Design review of a minibinder against an archaeal methylated-DNA--protein-cysteine methyltransferase

The target was an archaeal methylated-DNA--protein-cysteine methyltransferase, a DNA repair protein, with this sequence (possibly one domain of it): MTDTDIIFSPALDCYLELIYNSGLSSIRFIRCKDKMIHKRTFNTTVELEEYFRGERTEFSCEVDLSNLSDFVRRVLEETRKIKYGTVVTYSDLSRRIGSNAVRAVGGALGRNPVPIIIPCHRVVAKNGIGGYSCGVDMKIKLLELERKHLSNNL

The starting design was a helical minibinder of 94 residues: GNKERIAALRARFKEAEKMYEMLVKKLSGNPKAVKAYQFYRKKYGKKLQKQLKAMEKLEDNEANKARIKQLSDNGMLAIIQFQIEMMAVLKKAQ

The predicted pose of the binder on its target:
């Protein structure tokens, strides 16, 4: 059973297409669609809207990672623990999973099927932004969104 | 263009410096916050300046477009990291 939902993010100026199978299995960034914005049929849609408004810092949804290798799953599960408005390095993340394979950690992050929910945008290189499967511009926008909302609360 | 990106990054960092200097002043009896501000300003200012100097050496042409963007993105990260660290400092000081 595959189901879809679409939301608009004013903060990112783009649409997010959510795809469900046994649980949330994919999020895709799309620029412009003729599709109607649906009434929310899934809790994740509500949570993402709250996140973009700065009202949510954690997500409760189940994510379907069943088609990924054990190593990729471990990387992504550890990535999910990275706190809102912070960053860690690829090396830090590698240490958290007990691995010295820092390049492989970067590769695993590129396999993230559900960006934002699993916050791979919060993982950076020691001396630079690093990569992002959805584009480095999107990575910077997400980091700025989180920083901006945190600084408004000080 | 390249010159505009450099100017924007400099302005953005200066704006962050002014904001956090002002916020740290409100905690004038807290020497840890003042020391942390000086440390992070120097640390991330150096990281930013490294990117800006590399950008200044590149001609603004199609061959350098991707490299200029990469350096600019690294500079933006340095500014964001400065701000993240300072928010943590101010939260602790409350």
């Amino acid at each position: 059973m595959t189901d879809t939902d679409i939301i608009f993010s004013p903060a990112l100026d783009c649409y997010l297409e959510l795809i469900y199978n046994s649980g949330l299995s994919s999020i895709r960034f799309i620029r412009c669609k003729d599709k109607m914005i649906h009434k929310r049929t899934f809790n994740t849609t509500v949570e993402l809207e709250e996140y973009f408004r700065g009202e949510r810092t954690e997500f409760s949804c189940e994510v379907d990672l069943s088609n990924l290798s054990d190593f990729v799953r471990r990387v992504l599960e550890e990535t999910r623990k990275i706190k809102y408005g912070t960053v860690v390095t690829y090396s830090d993340l590698s240490r958290r999973i007990g691995s010295n394979a820092v390049r492989a950690v970067g590769g695993a992050l590129g396999r993230n099927p559900v960006p934002i929910i699993i916050p791979c945008h919060r993982v950076v290189a020691k001396n630079g932004i690093g990569g992002y499967s959805c584009g480095v511009d999107m990575k910077i926008k997400l980091l700025e969104l989180e920083r901006k909302h945190l600084s408004n609360n000080l | 263009g390249n010159k505009e990106r450099i100017a924007a990054l400099r302005a953005r960092f200066k704006e962050a410096e002014k904001m956090y200097e002002m916020l740290v002043k409100k905690l004038s009896g807290n020497p840890k916050a003042v020391k942390a501000y000086q440390f992070y300003r120097k640390k991330y200012g150096k990281k930013l300046q490294k990117q800006l100097k590399a950008m200044e050496k590149l001609e603004d042409n199609e061959a350098n477009k991707a490299r200029i963007k990469q350096l600019s993105d690294n500079g933006m990260l340095a500014i964001i990291q400065f701000q993240i660290e300072m928010m943590a400092v101010l939260k602790k000081a409350q």

The site combined a target helix, running through V136, D137, I140, L143, E144, R147 and L150, with a neighbouring loop that held V124, K126, G128 and I129. The binder lay against it mainly through helix 3, with R12 reaching in from helix 1 and K47 from helix 2. All structures and binding effects here are model predictions, and experiments might show something different.

Each candidate was built on the best design so far, called the parent sequence, and compared with it. In what follows, mutated positions always belong to the binder.

The first candidate carried R12K, which produced predicted binding equivalent to that of the parent sequence. In helix 1, R12 had formed a salt bridge with the target's E144 while lying close to the like charge of the target's R147. Lysine kept the positive charge but only grazed E144. The tie suggested that a fully formed bridge was dispensable, perhaps because its benefit had been partly offset by repulsion from R147. The mutation was not kept.

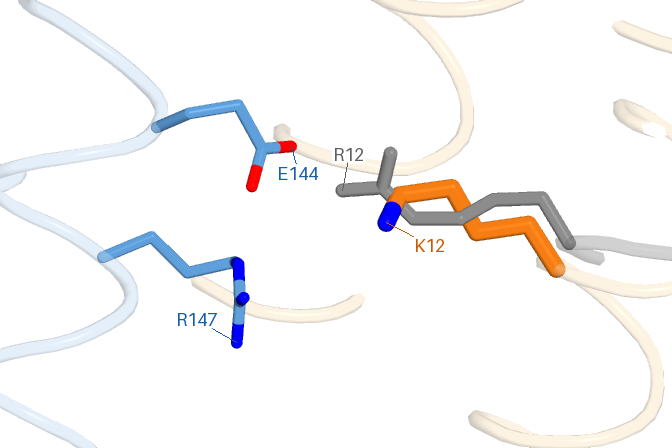
R12K is shown with the target's E144 and R147, with the old side chain in gray, the new one in orange and target residues in blue. In every panel, a dashed line is a polar contact in that particular model; some don't hold up in repeat predictions, and the text doesn't count them.

Against the parent sequence, N74L together with M87L likely lost on binding, and by a wide margin. Both positions were in helix 3. N74 had rested against the target's G128 and hydrogen bonded to the backbone of I129, while M87 had lain across the target's R147, L150, S151 and L154. The candidate could not be placed reliably on the target, so its contacts were unknown. Leucine cannot make a side-chain hydrogen bond, and it is shorter and more branched than methionine. Either mutation could have done the damage, and both were dropped.

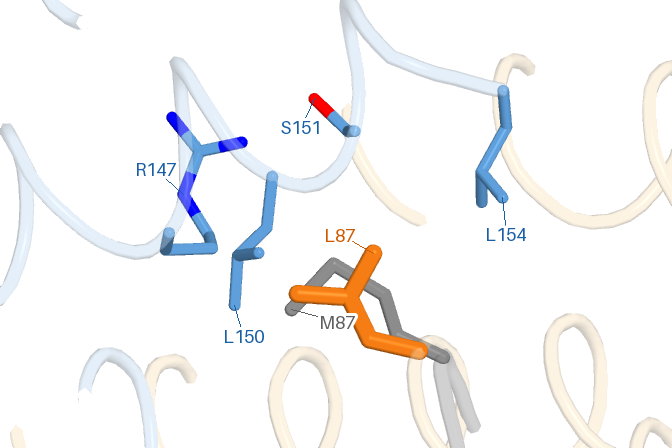
M87L is shown with the target's R147, L150, S151 and L154.

Next came R12Y, and predicted binding worsened. The salt bridge to the target's E144 was no longer possible, and the modelled complex was too uncertain to show where the tyrosine went. Since lysine had been tolerated with hardly any contact, the position may have needed a positive charge near E144, or simply a flexible side chain in place of a bulky ring. The parent sequence kept R12.

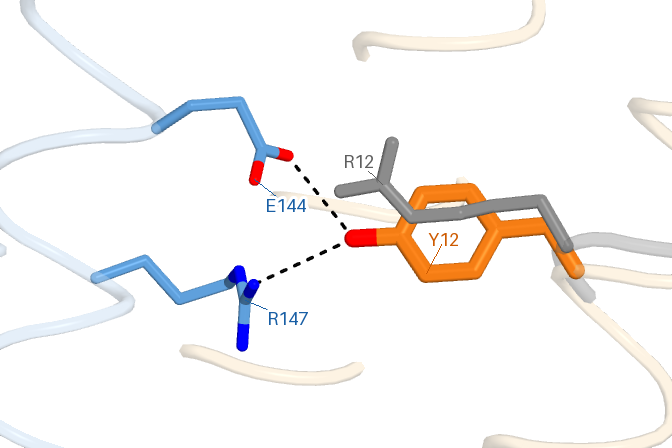
R12Y is shown with the target's E144 and R147.

The I80L variant probably bound about as strongly as the parent sequence. From the middle of helix 3, I80 had pressed against L143 and E144 on the target helix. Leucine retained E144 and lost L143, while farther along the binder L90 picked up a contact with the target's L154. The two side chains are equal in size and both nonpolar, so the position appeared to tolerate a change in branching. With no clear gain, I80 stayed.

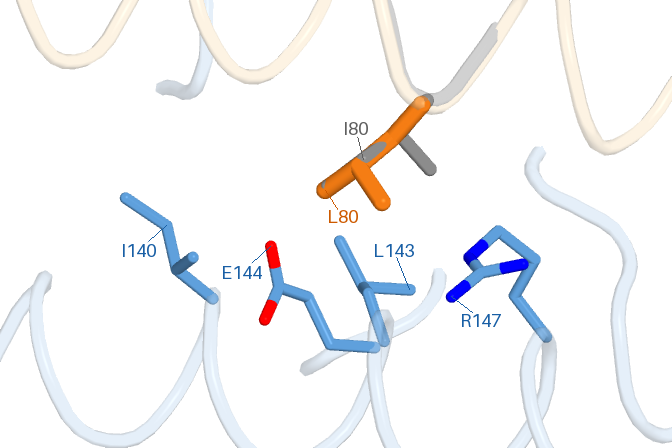
I80L is shown with the target's I140, L143, E144 and R147.

K47M pushed predicted binding neither up nor down. In helix 2, K47 had donated a hydrogen bond to the backbone of the target's K126. Methionine could not do that and leaned on the target's N127 instead, and the binder's M76 lost touch with the target's I140. The hydrogen bond therefore seemed replaceable, as exposed ones often are when water can take their place. The mutation was not carried forward.

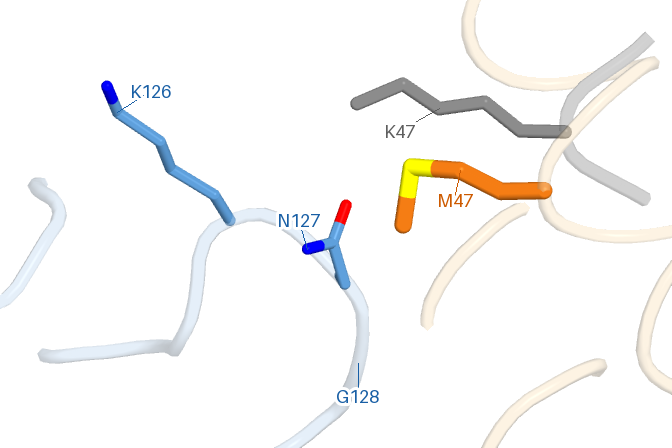
K47M is shown with the target's K126, N127 and G128.

A7K and G75A, made together, produced equivalent predicted binding. Neither position 7 in helix 1 nor position 75 in helix 3 had a lasting contact with the target, before or after. Alanine generally favors a helix more than glycine does, but no benefit showed for the pair, and neither was kept.

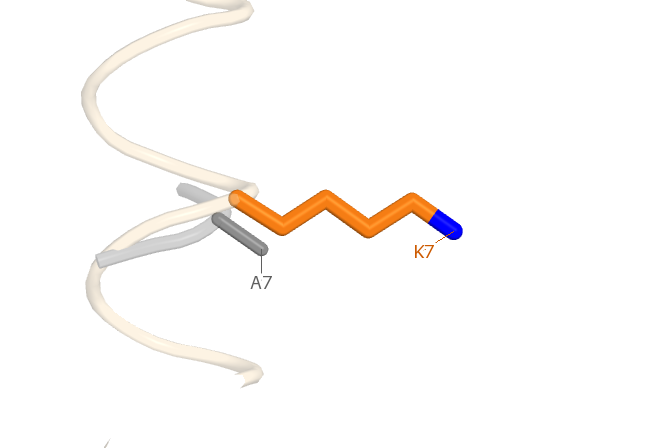
A7K is shown, with no target residue close enough to be drawn.

Against the parent sequence, N74Q likely lost heavily on binding. Glutamine offers the same amide as asparagine, one methylene farther out, yet no dependable bound arrangement emerged. A plausible reading was that the hydrogen bond to the backbone of the target's I129 depended on reach as well as chemistry, with little spare room beside G128. The mutation was discarded.

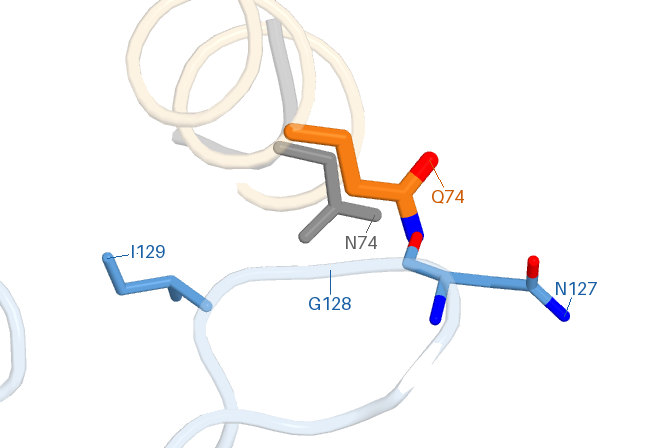
N74Q is shown with the target's N127, G128 and I129.

With N74A, predicted binding also worsened sharply, and again the binder's position on the target was unresolved. Alanine is small enough that crowding was an unlikely cause, but it has no group to hydrogen bond with the target's I129. Taken with the glutamine result, this suggested that the loop needed a polar group at just the distance asparagine provided. N74 remained in the parent sequence.

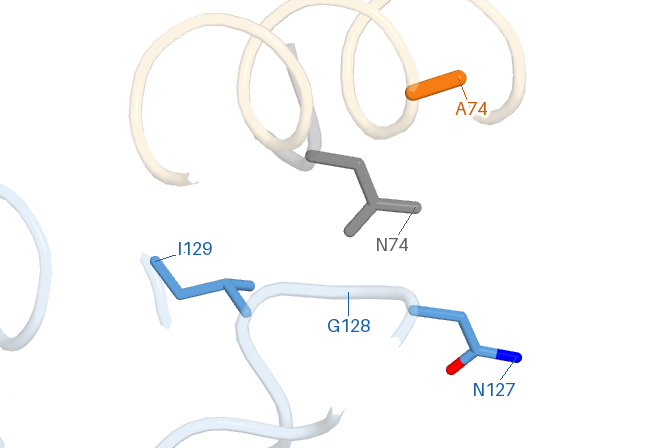
N74A is shown with the target's N127, G128 and I129.

The I80K variant probably bound far less strongly. Where isoleucine had covered the target's L143 and E144, lysine yielded no trustworthy complex. The nearby glutamate might have looked like a salt-bridge partner, but the position seemed to call for nonpolar contact, and shielding a charge from water there would be costly. The mutation was not kept.

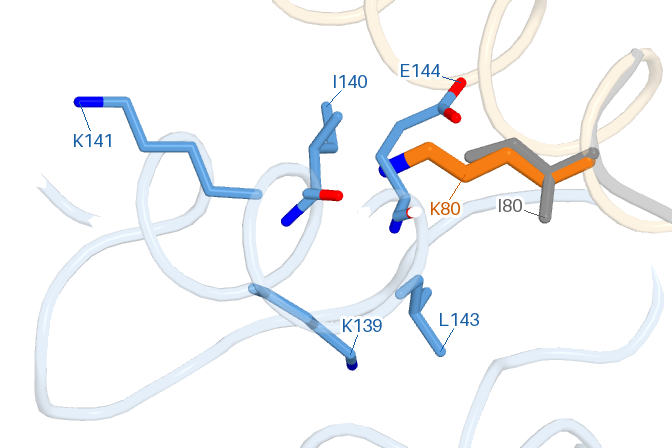
I80K, laid onto the parent sequence's pose, is shown with the target's K139, I140, K141, L143 and E144.

L71H pushed predicted binding upward. Although position 71 was in helix 3, neither leucine nor histidine made steady contact with the target. The only change at the interface was that the binder's M76 parted from the target's I140, which had also happened with K47M without any gain. The contacts did not explain the improvement. L71H became part of the parent sequence.

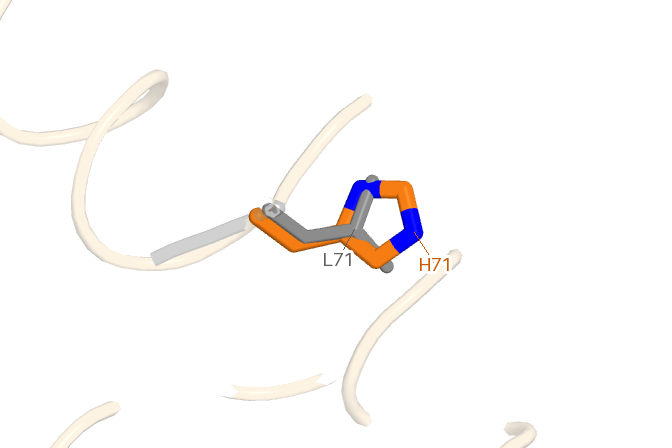
L71H is shown, with no target residue near enough to appear.

Y37L and I84F, compared with this new parent sequence, produced much tighter predicted binding. Position 37 in helix 2 stayed clear of the target with either residue. In helix 3, I84 had reached only the target's T86, whereas F84 settled between the loop residues G85, T86 and V87 and the helix residues L143, E146, R147 and L150. The binder's Q81 also came to rest against the target's V87.

The broad, flat ring appeared to fill a hollow that isoleucine had left mostly empty, lined by nonpolar residues and the hydrocarbon stems of charged ones. That made I84F the likelier source of the gain, although the two mutations were not tested separately. Both were carried forward.

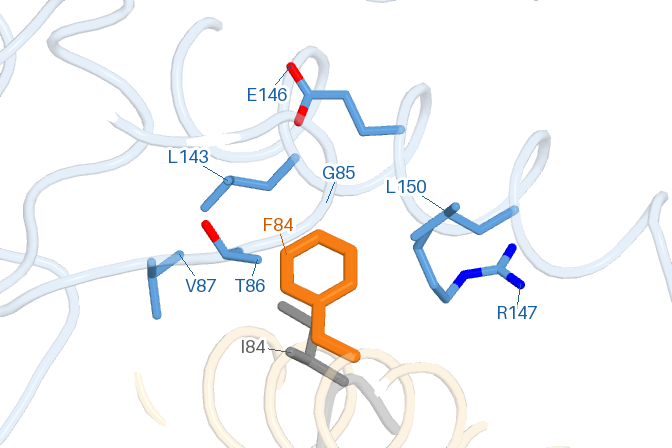
I84F is shown with the target's G85, T86, V87, L143, E146, R147 and L150.

Against the updated parent sequence, K69R with N74Y likely lost a great deal of binding. K69 in helix 3 had formed a salt bridge with the target's D137, which arginine only brushed. Y74 lay against the target's I129 and V136, without the G128 contact or the backbone hydrogen bond of asparagine. Elsewhere, the binder's K47, Q81 and F84 lost their respective links to the target's K126, V87 and T86, as though the larger side chains had shifted the binder. The earlier results at position 74 made tyrosine a suspect, but K69R could have contributed. Neither was kept.

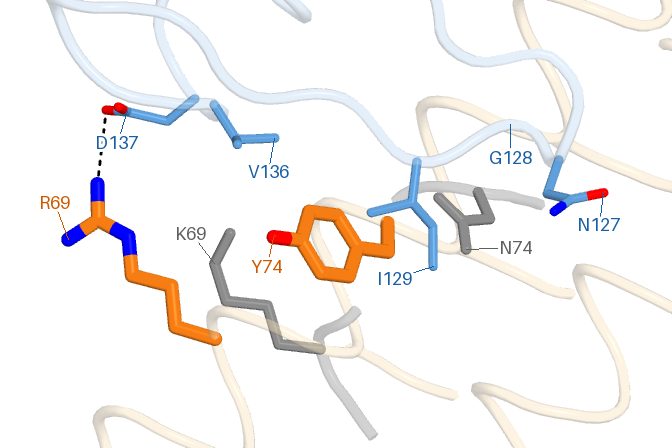
N74Y and K69R are shown with the target's N127, G128, I129, V136 and D137.

For I80V, predicted binding worsened. Valine is nonpolar and branched like isoleucine but one carbon smaller, and it gave up the target's L143 and E144 for a contact with R147. Leucine had also lost L143 without penalty, so that contact alone was unlikely to be the reason. More probably, valine was too small to fill the space against the target helix. I80 was retained.

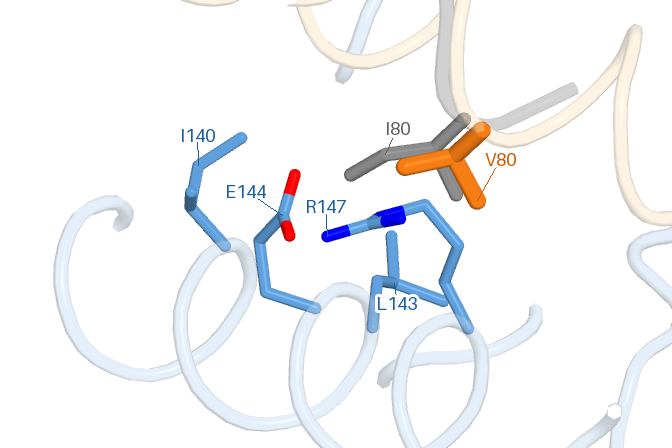
I80V is shown with the target's I140, L143, E144 and R147.

The I80R variant probably bound much less strongly, and its placement on the target was uncertain. As with lysine, a long, positively charged side chain had replaced the compact one against the target's L143 and E144. Poor burial of the charge was a reasonable explanation, possibly compounded by the target's nearby R147. This mutation was also dropped.

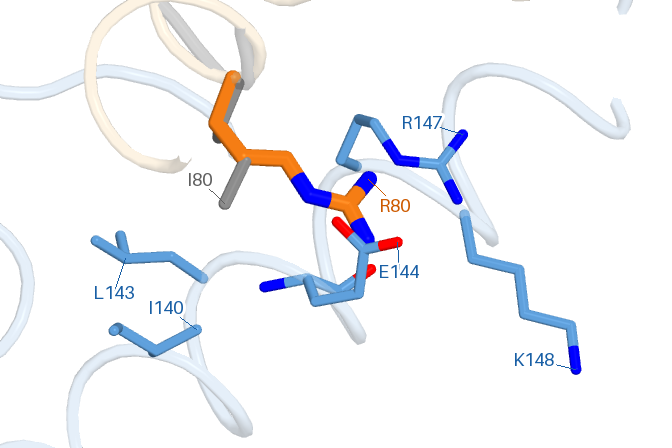
I80R, laid onto the parent sequence's pose, is shown with the target's I140, L143, E144, R147 and K148.

Q49K combined with L77G pushed predicted binding steeply downward. Position 49 in helix 2 had no persistent target contact in either form. L77 in helix 3 had nestled against the target's V124, G128 and I129, while glycine kept only a faint contact with I129. The binder's Q81 lost the target's V87 and F84 lost T86 and E146, though M76 regained I140. Glycine would be expected to leave a cavity and loosen the helix, making L77G the more probable cause, but it was not isolated. Both mutations were discarded.

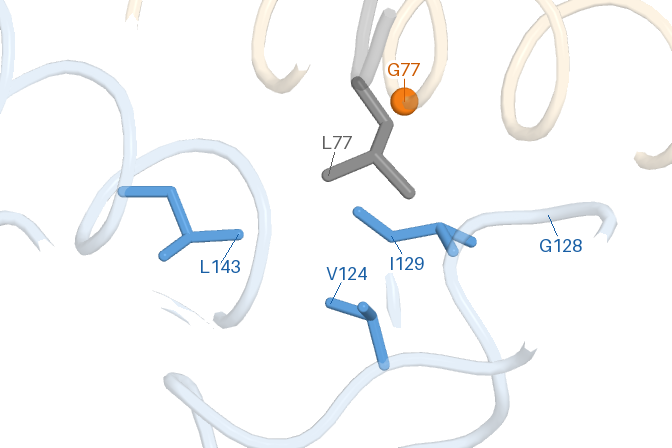
L77G is shown with the target's V124, G128, I129 and L143.

F84N produced far looser predicted binding than the parent sequence. Asparagine made a hydrogen bond to the backbone of the target's G85 and still touched R147, but it abandoned the rest of the hollow. The binder's K47 lost its bond to the target's K126 and D73 moved off I140, while M76 returned to I140. As a single mutation, this supported the importance of F84, and suggested that a new hydrogen bond could not replace broad nonpolar contact. F84 stayed.

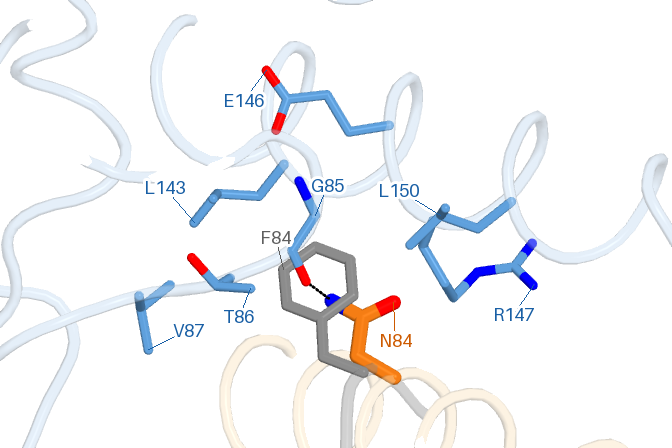
F84N is shown with the target's G85, T86, V87, L143, E146, R147 and L150.

Against the parent sequence, L77G with Q83R likely lost badly on binding, and no reliable complex was obtained. Besides removing the leucine from the target's V124, G128 and I129, this candidate replaced Q83, which had lain along the target's R147 and hydrogen bonded to it from helix 3. Arginine there could have set like charges together. Since the other candidate with L77G had also fared very poorly, the effect of Q83R itself remained unknown. Neither was kept.

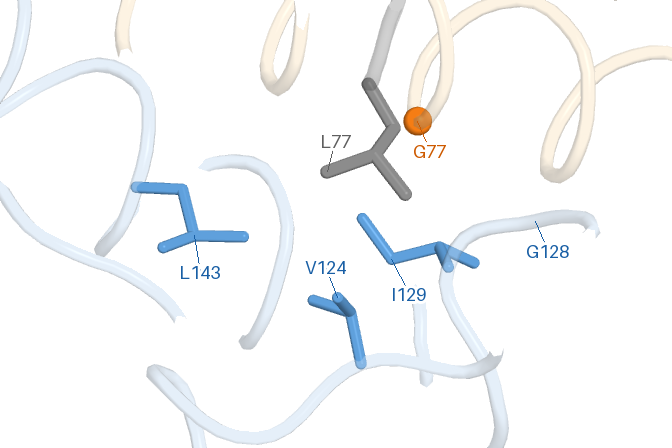
L77G is shown with the target's V124, G128, I129 and L143.

The best design overall carried Y37L, L71H and I84F. Its interface was modelled with confidence, and it was predicted to bind far better than the starting design.

Its sequence was: GNKERIAALRARFKEAEKMYEMLVKKLSGNPKAVKALQFYRKKYGKKLQKQLKAMEKLEDNEANKARIKQHSDNGMLAIIQFQFEMMAVLKKAQ

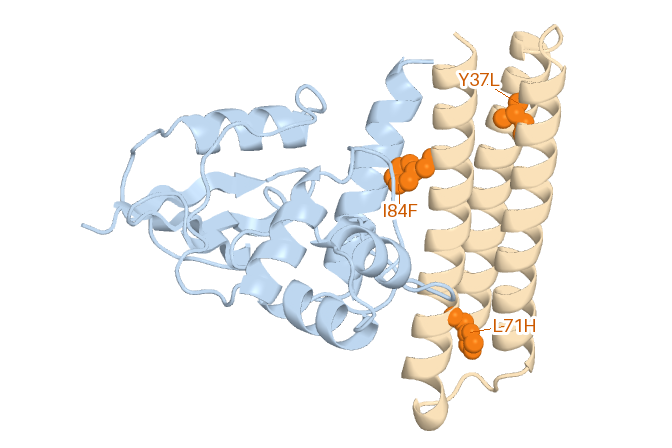
The whole final complex is shown with the target in pale blue, the binder in pale orange and the side chains that differ from the start as orange spheres.

For this target, the predictions favored an interface carried by one face of binder helix 3, chiefly positions 74, 77, 80 and 84. Position 74 needed asparagine for the backbone of the target's I129, and every candidate with a substitute fared much worse. Position 77 appeared to need a nonpolar side chain such as leucine against the target's V124 and I129, although the evidence came only from paired mutations. Position 80 favored isoleucine or leucine against the target helix, and position 84 favored phenylalanine in the hollow between the target's G85 to V87 loop and L143 to L150.

Around that core, the best design kept K69 paired with the target's D137, Q83 bonded to R147, and M87 against L150 and L154, though none was tested alone. The predictions allowed arginine or lysine at binder position 12 and lysine or methionine at 47, and favored H71 for reasons the contacts did not reveal. They argued against tyrosine at 12, replacing N74, glycine at 77, a smaller or positively charged residue at 80, and a small polar residue at 84.